The target is a DUF4160 domain-containing protein from the Bacteroidota/Chlorobiota group, and the sequence used may be one domain of it. The binding site spans a set of strands, their neighboring loops and the N-terminus. The binder is a nanobody, numbered sequentially along its chain rather than by an antibody scheme.

Target: MPTVFEILGYRFFFYSNESNEPIHVHVEKGDAEAKIWMNPILEQYAYGFKSRERKEIIKLAKENSDKIIKSWNEHFKK

Starting nanobody: EVQLVESGGGLVQPGGSLRLSCAASGVTYSNNGMGWFRQAPGKGREFVATHSIRNGVGRTNYADSVKGRFTISRDNAGNSVYLQMNSLRAEDTAVYYCLFRAFAATPDSFDYLYWGQGTQVTVSS

Predicted starting complex, target first:
Amino acid sequence: MPTVFEILGYRFFFYSNESNEPIHVHVEKGDAEAKIWMNPILEQYAYGFKSRERKEIIKLAKENSDKIIKSWNEHFKK
Amino acid sequence: EVQLVESGGGLVQPGGSLRLSCAASGVTYSNNGMGWFRQAPGKGREFVATHSIRNGVGRTNYADSVKGRFTISRDNAGNSVYLQMNSLRAEDTAVYYCLFRAFAATPDSFDYLYWGQGTQVTVSS
Repeated sequence: MPTVFEILGYRFFFYSNESNEPIHVHVEKGDAEAKIWMNPILEQYAYGFKSRERKEIIKLAKENSDKIIKSWNEHFKK
Repeated sequence: EVQLVESGGGLVQPGGSLRLSCAASGVTYSNNGMGWFRQAPGKGREFVATHSIRNGVGRTNYADSVKGRFTISRDNAGNSVYLQMNSLRAEDTAVYYCLFRAFAATPDSFDYLYWGQGTQVTVSS
């Protein structure tokens, strides 16, 4: 399950081989990518996104946090 | 399994230059990203530069802090990435990590991210 959801052209996804980190989600659009921690929700890094897009990504992560957390547990939980 | 071998780190004076290299082996992905992150003591891992190839088209991204000073490039085969670092400053001191990102080719395939072991860059007078 590589994609958690897509909204406004942003793809929220997990890398399949990153299992030993605190809960987080990756976001991409075109050549841009961000990594967002989920507890607390905080940008770890972002490149290729404009400032408005970085704020929008954080807002979307907050609004969809239950879905992201559920998908993380299903993908990485043993 | 992808393996990454980094080289080129070292000690350099402010204003100097270094060139980092990273060779990827075990790769079969036509759509991929390679690049560099760095980590200074007591800080989180910070984005430096990427070069992605999607459907034969290469694109680059740089952190604002390195634009105009650092240049990322690939070899002809696309399995090695280089970082030319000019006008080095004390704040560039960090362990530099090579990365390889395999992009999902279809909606049903997976994305993979691989890291090198890191190479130390120290900028000190």

All structures and binding effects here are computed, not measured, and may be mistaken. Each mutant is built on the best design so far, the incumbent, and replaces it only if predicted to bind better.

The first mutant combines A102E, P107R and D111S in CDR3. Ala102 has no steady contact, Pro107 grazes the target's Pro2, and Asp111 forms a salt bridge with its Arg11, packs on Phe13 and Tyr15, and pairs backbones with Ser16. Due to these changes, the predicted interaction is reinforced, and all three are carried forward. Arg107 hydrogen-bonds to the target's Thr3 and forms a salt bridge with Glu6. Ser111 keeps the Tyr15 and Ser16 contacts, and Glu102 only brushes Tyr15. The binder's Arg101 also gains a hydrogen bond to the target's Tyr47 and no longer sits near the like-charged Arg11. No single change can be credited.

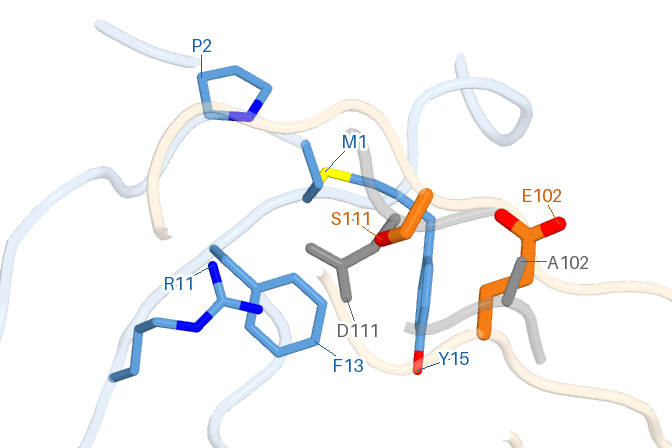
D111S and A102E, with old side chains gray, new ones orange, and the target's Pro2, Arg11, Phe13 and Tyr15 blue. Here and below, any dashes link polar atoms that lie close in one sampled model; only those that persist from model to model count as bonds in the text.

F103T replaces a CDR3 ring that lightly touches the target's Glu28. When it is introduced into the incumbent, predicted binding is weakened. Thr103 makes no steady contact, and the binder's Ser52, Arg101 and Arg107 each lose a hydrogen bond. The ring may support the loop's shape.

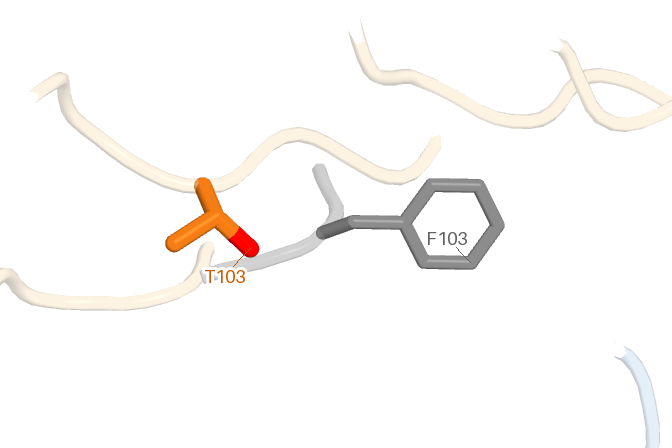
F103T, with the old binder laid onto the new pose and no target residue close enough to draw.

Next come S52K in CDR2 and S109N and Y112L in CDR3. Ser52 hydrogen-bonds to the target's Asp31, Ser109 grazes Met1 and Pro2, and Tyr112 packs on Ser16 and Asn17. Engineered into the incumbent, the trio greatly loosens modelled binding. Lys52 reaches the target's Glu33 and Tyr47, while Arg101 loses contacts with both, so the two cations may compete. Leu112 also loses the Ser16 contact, and Asn109 only brushes Met1.

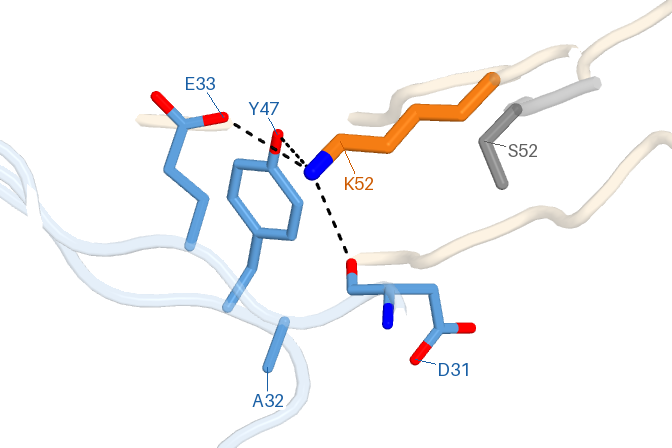
S52K with the target's Asp31, Ala32, Glu33 and Tyr47.

Y112F removes just the hydroxyl from the ring lying on the target's Ser16 and Asn17. Predicted affinity is compromised. Phe112 packs on the same residues, so the contacts do not explain the loss, though a polar tip may suit this polar loop.

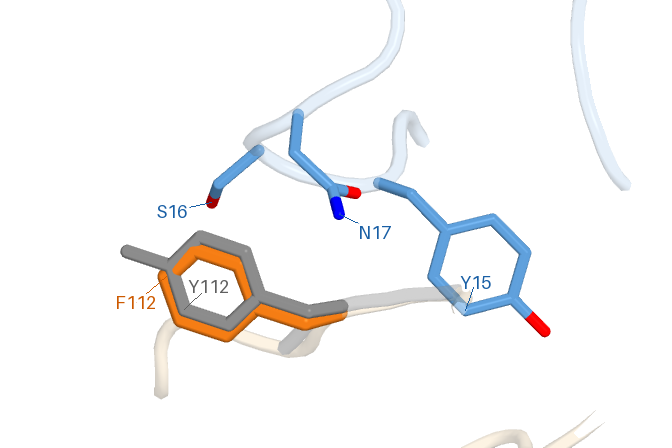
Y112F with the target's Tyr15, Ser16 and Asn17.

R101S and S111N are tested together in CDR3. Arg101 forms salt bridges with the target's Glu28 and Glu33 and hydrogen bonds with Tyr15 and Tyr47, while Ser111 contacts Tyr15 and Ser16. Against the incumbent, the mutant's computed binding is judged far worse, and no reliable bound arrangement emerges. Serine has neither the reach nor the charge of Arg101, a likely cause, although Asn111 may contribute.

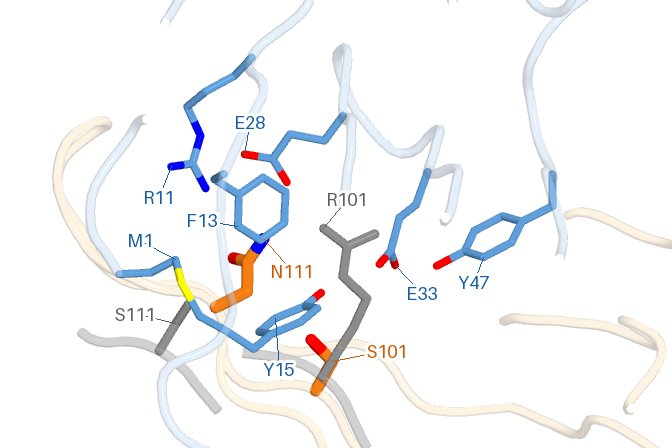
R101S and S111N laid onto the earlier pose, with the target's Tyr15, Glu28, Glu33 and Tyr47.

S111I puts a branched hydrophobic group where serine meets the target's Tyr15 and Ser16. Due to this change, the predicted interaction is undermined. Ile111 keeps the backbone pairing and adds packing on the target's Pro2 and Phe13. The extra contact brings no benefit, perhaps because the space is tight.

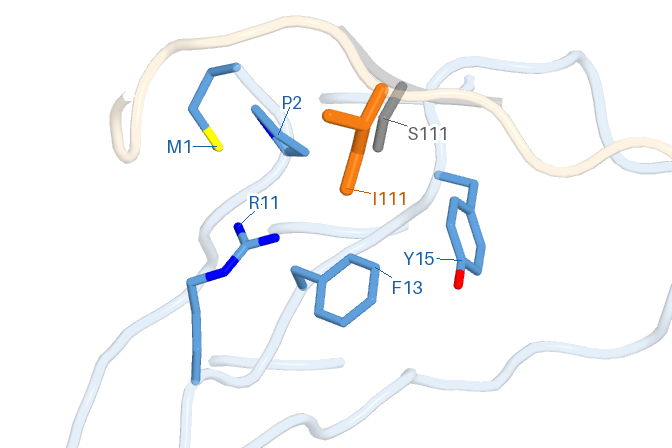
S111I with the target's Pro2, Arg11, Phe13 and Tyr15.

R59Y alters a CDR2 residue resting on the target's Asp31. When it is introduced, modelled binding is weakened. Tyr59 still packs there, but the hydrogen bonds from Ser52 to the target's Asp31 and from Arg101 to its Tyr47 disappear. A positive charge probably suits this acidic patch better than a neutral ring.

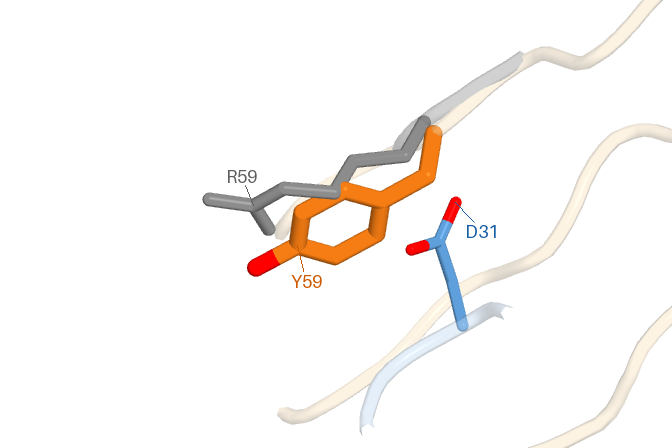
R59Y with the target's Asp31.

R101N is paired with Y114W, also in CDR3. Arg101 engages the target's two glutamates and two tyrosines, whereas Tyr114 only skims its Asn17. Engineered into the incumbent, the pair sharply loosens predicted binding, and the complex cannot be modelled with confidence. Both mutants lacking Arg101 share this result, suggesting an anchoring role, though each carries a second change.

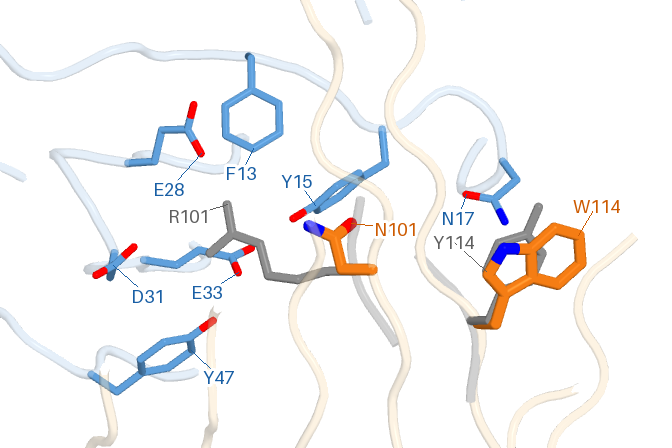
R101N and Y114W laid onto the earlier pose, with the target's Tyr15, Asn17, Glu28, Glu33 and Tyr47.

R107S shortens the residue that contacts the target's Thr3 and pairs with its Glu6. Expected affinity is compromised. Ser107 keeps packing and a hydrogen bond at Thr3, but the salt bridge is gone, which probably accounts for much of the loss.

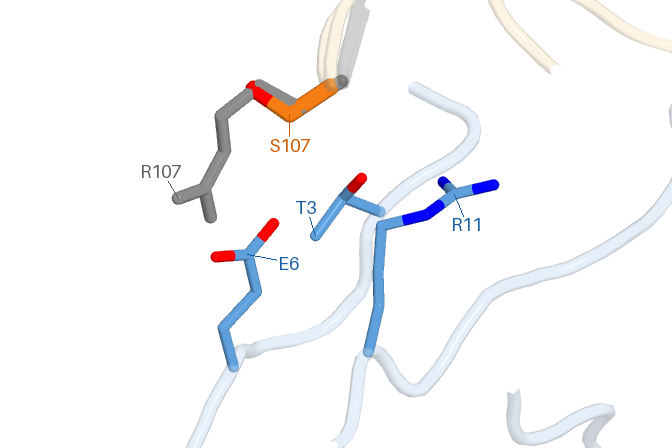
R107S with the target's Thr3, Glu6 and Arg11.

A104W and S111Y enlarge two CDR3 residues, an alanine grazing the target's Arg11 and the serine against its Tyr15 and Ser16. The mutant's predicted binding is judged far worse. Trp104 finds no steady partner. Tyr111 spreads onto the target's Pro2, Arg11 and Phe13, while the binder's Ser52 and Arg101 each lose a hydrogen bond. Added bulk may shift the whole binder.

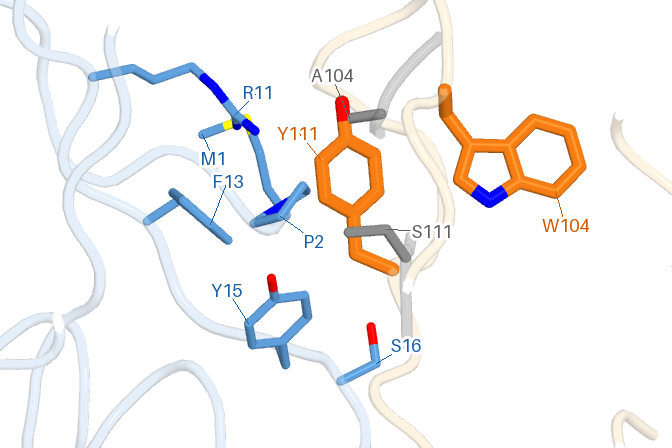
S111Y and A104W with the target's Pro2, Arg11, Phe13, Tyr15 and Ser16.

T50F changes a CDR2 residue that packs on the target's Tyr47. Due to this change, the modelled interaction is reinforced, and the mutant becomes the incumbent. Phe50 packs on the same tyrosine, plausibly offering it a broader nonpolar face. Arg101 gains a hydrogen bond to the target's Asp31 backbone and Asp108 settles on its Met1, although Arg59 stops packing on Asp31.

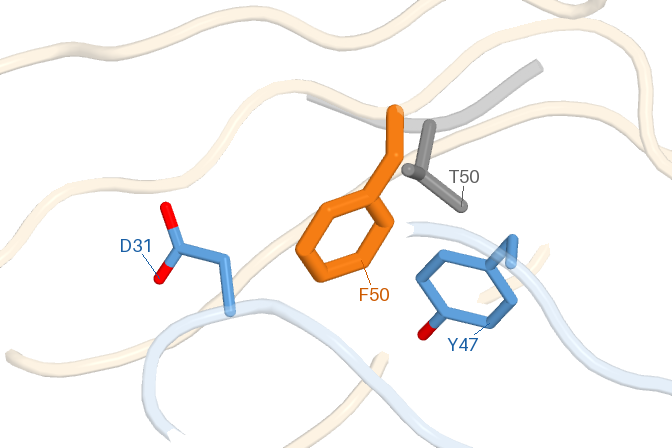
T50F with the target's Asp31 and Tyr47.

S111K places a long cation at the contact with the target's Tyr15 and Ser16. When it is introduced, predicted binding is greatly weakened. Lys111 gains a salt bridge to the target's Glu28 and packs on Met1 and Phe13, but Asp108 comes off Met1 and the binder's Phe110 leaves the target's Ser16 and His75. The lysine appears to displace its neighbors.

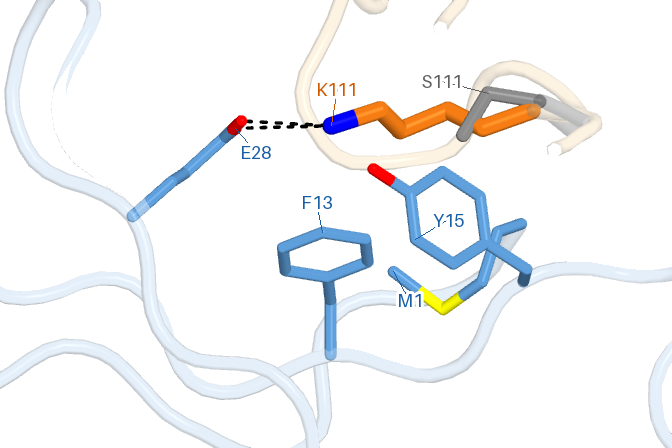
S111K with the target's Met1, Phe13, Tyr15 and Glu28.

Another mutant joins R59S and R107N to S111K. Arg59 here forms a salt bridge with the target's Asp31, Arg107 holds Thr3, and Ser111 meets Tyr15 and Ser16. Together they greatly loosen computed binding. Ser59 offers Asp31 only a hydrogen bond, Asn107 makes glancing contacts, and Lys111 reaches Glu28 but lies near the target's like-charged Arg11. The lysine, unfavorable alone, could explain much of this.

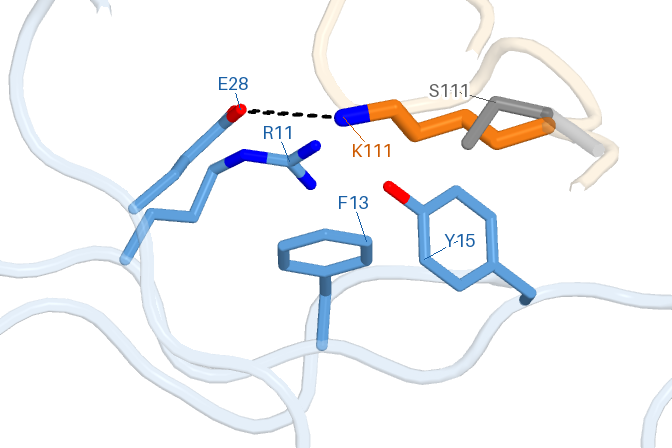
S111K in the triple mutant, with the target's Arg11, Phe13, Tyr15 and Glu28.

A104I, S111L and Y112R alter residues facing, respectively, the target's Arg11, its Tyr15 and Ser16, and its Ser16 and Asn17. Predicted affinity is severely compromised. Ile104 and Leu111 largely repeat the old contacts, and Arg112 packs only on Asn17. Arg101 loses its hydrogen bonds to the target's Asp31 and Tyr47. Bulk at position 111 is again a suspect, but is not isolated here.

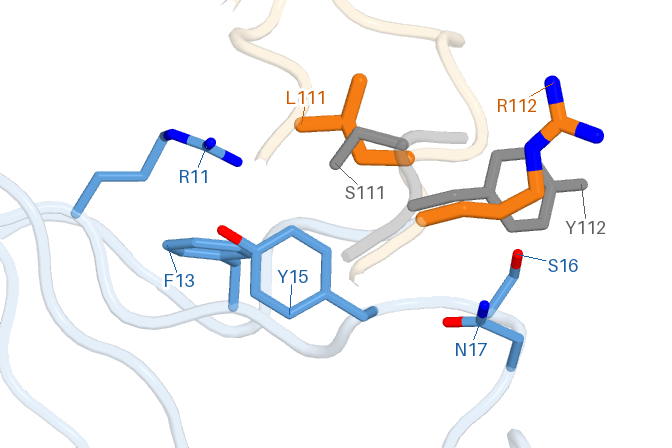
S111L and Y112R with the target's Arg11, Phe13, Tyr15, Ser16 and Asn17.

E102S and L113Y follow in CDR3. Glu102 brushes the target's Tyr15, while Leu113 packs on that ring and hydrogen-bonds through its backbone to Asn17. The mutant's modelled binding is judged far worse. Ser102 still grazes Tyr15, and Tyr113 adds contacts with the target's Glu21, His26 and Lys35. However, the binder's Ser52 and Arg101 lose hydrogen bonds to Asp31, so the larger ring may pull the interface out of register.

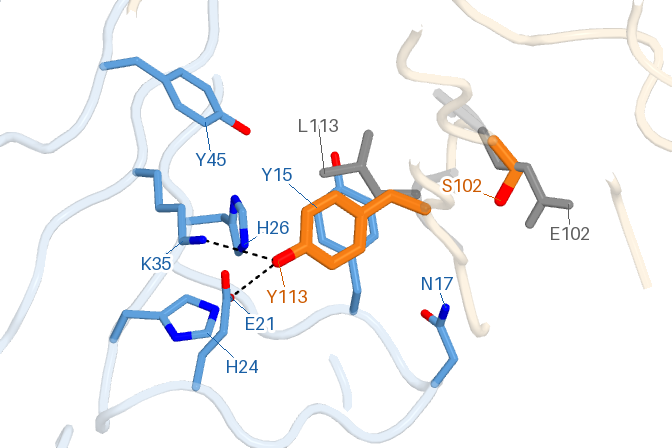
L113Y and E102S with the target's Tyr15, Asn17, Glu21, His26 and Lys35.

A105L is combined with Y112R in CDR3. Ala105 has no steady contact, and Tyr112 lies on the target's Ser16 and Asn17. Due to these changes, the predicted interaction is reinforced, and both join the incumbent. Leu105 remains without a partner and Arg112 packs on Asn17. Ser111 gains a backbone hydrogen bond to Ser16, and Phe50 now also packs on the target's Asp31. Arginine's charge may suit a loop that includes the target's Glu18, but no salt bridge appears, and the two changes cannot be separated.

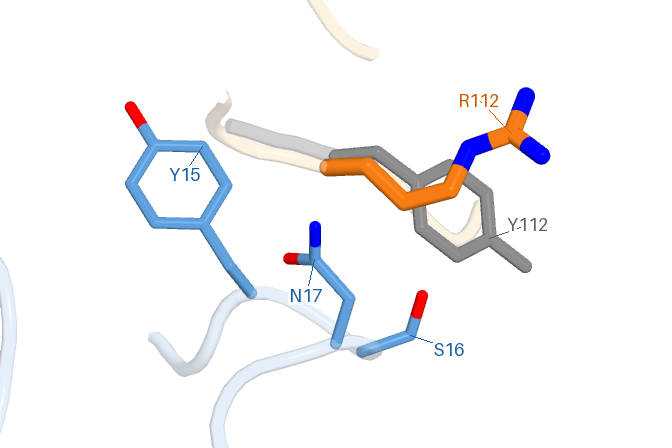
Y112R with the target's Tyr15, Ser16 and Asn17.

R107Q removes the charge from the residue bound to the target's Thr3 and Glu6. When it is introduced, expected binding is weakened. Gln107 holds Thr3 well and hydrogen-bonds to Glu6. As with serine, the missing salt bridge is the likely cost.

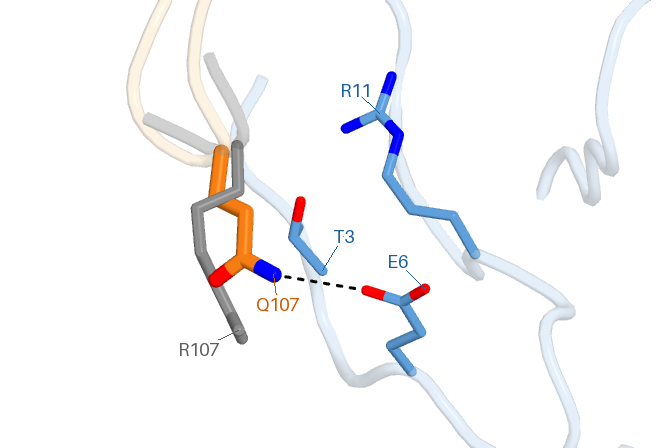
R107Q with the target's Thr3, Glu6 and Arg11.

A104I, S109D and L113I change residues that respectively graze the target's Arg11, graze its Pro2, and contact its Tyr15 and Asn17. Engineered into the incumbent, they greatly loosen predicted binding. Ile104 and Asp109 merely brush the target's Met1, while Ile113 keeps the old contacts and adds Glu18. Arg101 loses its hydrogen bonds to the target's Asp31 and Tyr47, and Phe50 leaves Asp31, suggesting a subtly reseated binder.

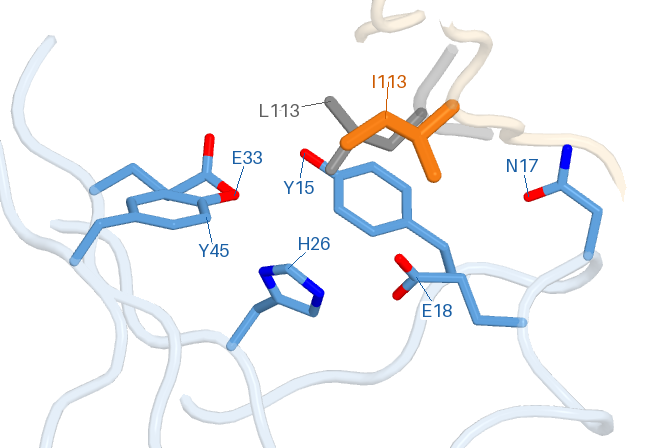
L113I with the target's Tyr15, Asn17, Glu18 and His26.

R112Q and L113W replace the arginine on the target's Asn17 and the leucine on its Tyr15. Computed affinity is severely compromised, and no dependable binding geometry is found. Tryptophan may be too large here, though the lost charge could also matter.

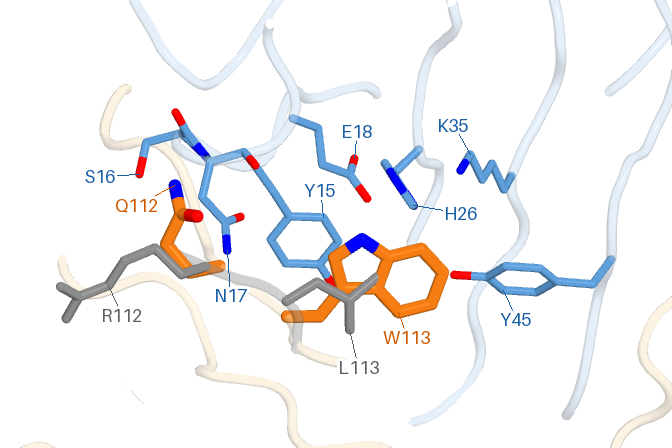
L113W and R112Q laid onto the earlier pose, with the target's Tyr15, Ser16, Asn17 and Glu18.

The best design carries T50F, A102E, A105L, P107R, D111S and Y112R. Its interface is modelled with confidence, and it is predicted to bind far better than the starting nanobody.

Final nanobody: EVQLVESGGGLVQPGGSLRLSCAASGVTYSNNGMGWFRQAPGKGREFVAFHSIRNGVGRTNYADSVKGRFTISRDNAGNSVYLQMNSLRAEDTAVYYCLFREFALTRDSFSRLYWGQGTQVTVSS

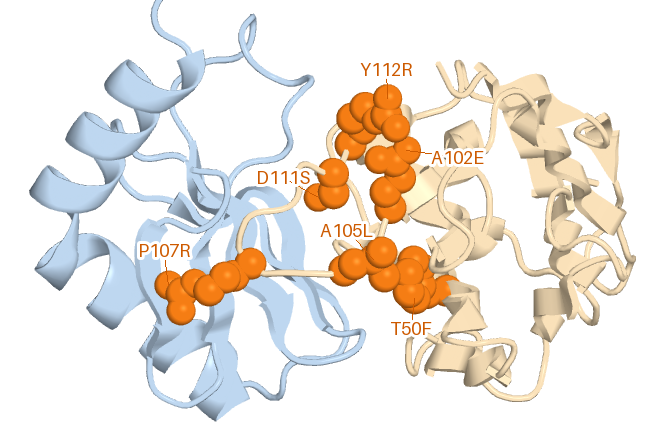
The final complex, with the target pale blue, the binder pale orange and the changed side chains as orange spheres.

Against this target, the predictions favor long, positive side chains facing the acidic residues: Arg101 at the target's Glu28 and Glu33, Arg107 at Glu6, and Arg54 and Arg59 near Asp31, where the small Ser52 adds a hydrogen bond. They favor aromatic cover for the target's Tyr45 and Tyr47, supplied by Phe50 and the framework's Phe37, Phe47 and Trp115. Along the target's Tyr15 to Asn17, the preferred arrangement is a small Ser111 with backbone pairing, a polar-tipped residue at 112 and leucine at 113, with Phe110 resting on the target's Pro2, Ser16 and His75.

The predictions disfavor neutral replacements for the arginines at 59, 101 and 107, shrinking Phe103 and enlarging Ser111. Lysine at 52 and replacements for Leu113 also fare poorly, though only tested alongside other changes. New contacts are a poor guide on their own, especially when they come at the expense of the hydrogen bonds to the target's Asp31 and Tyr47.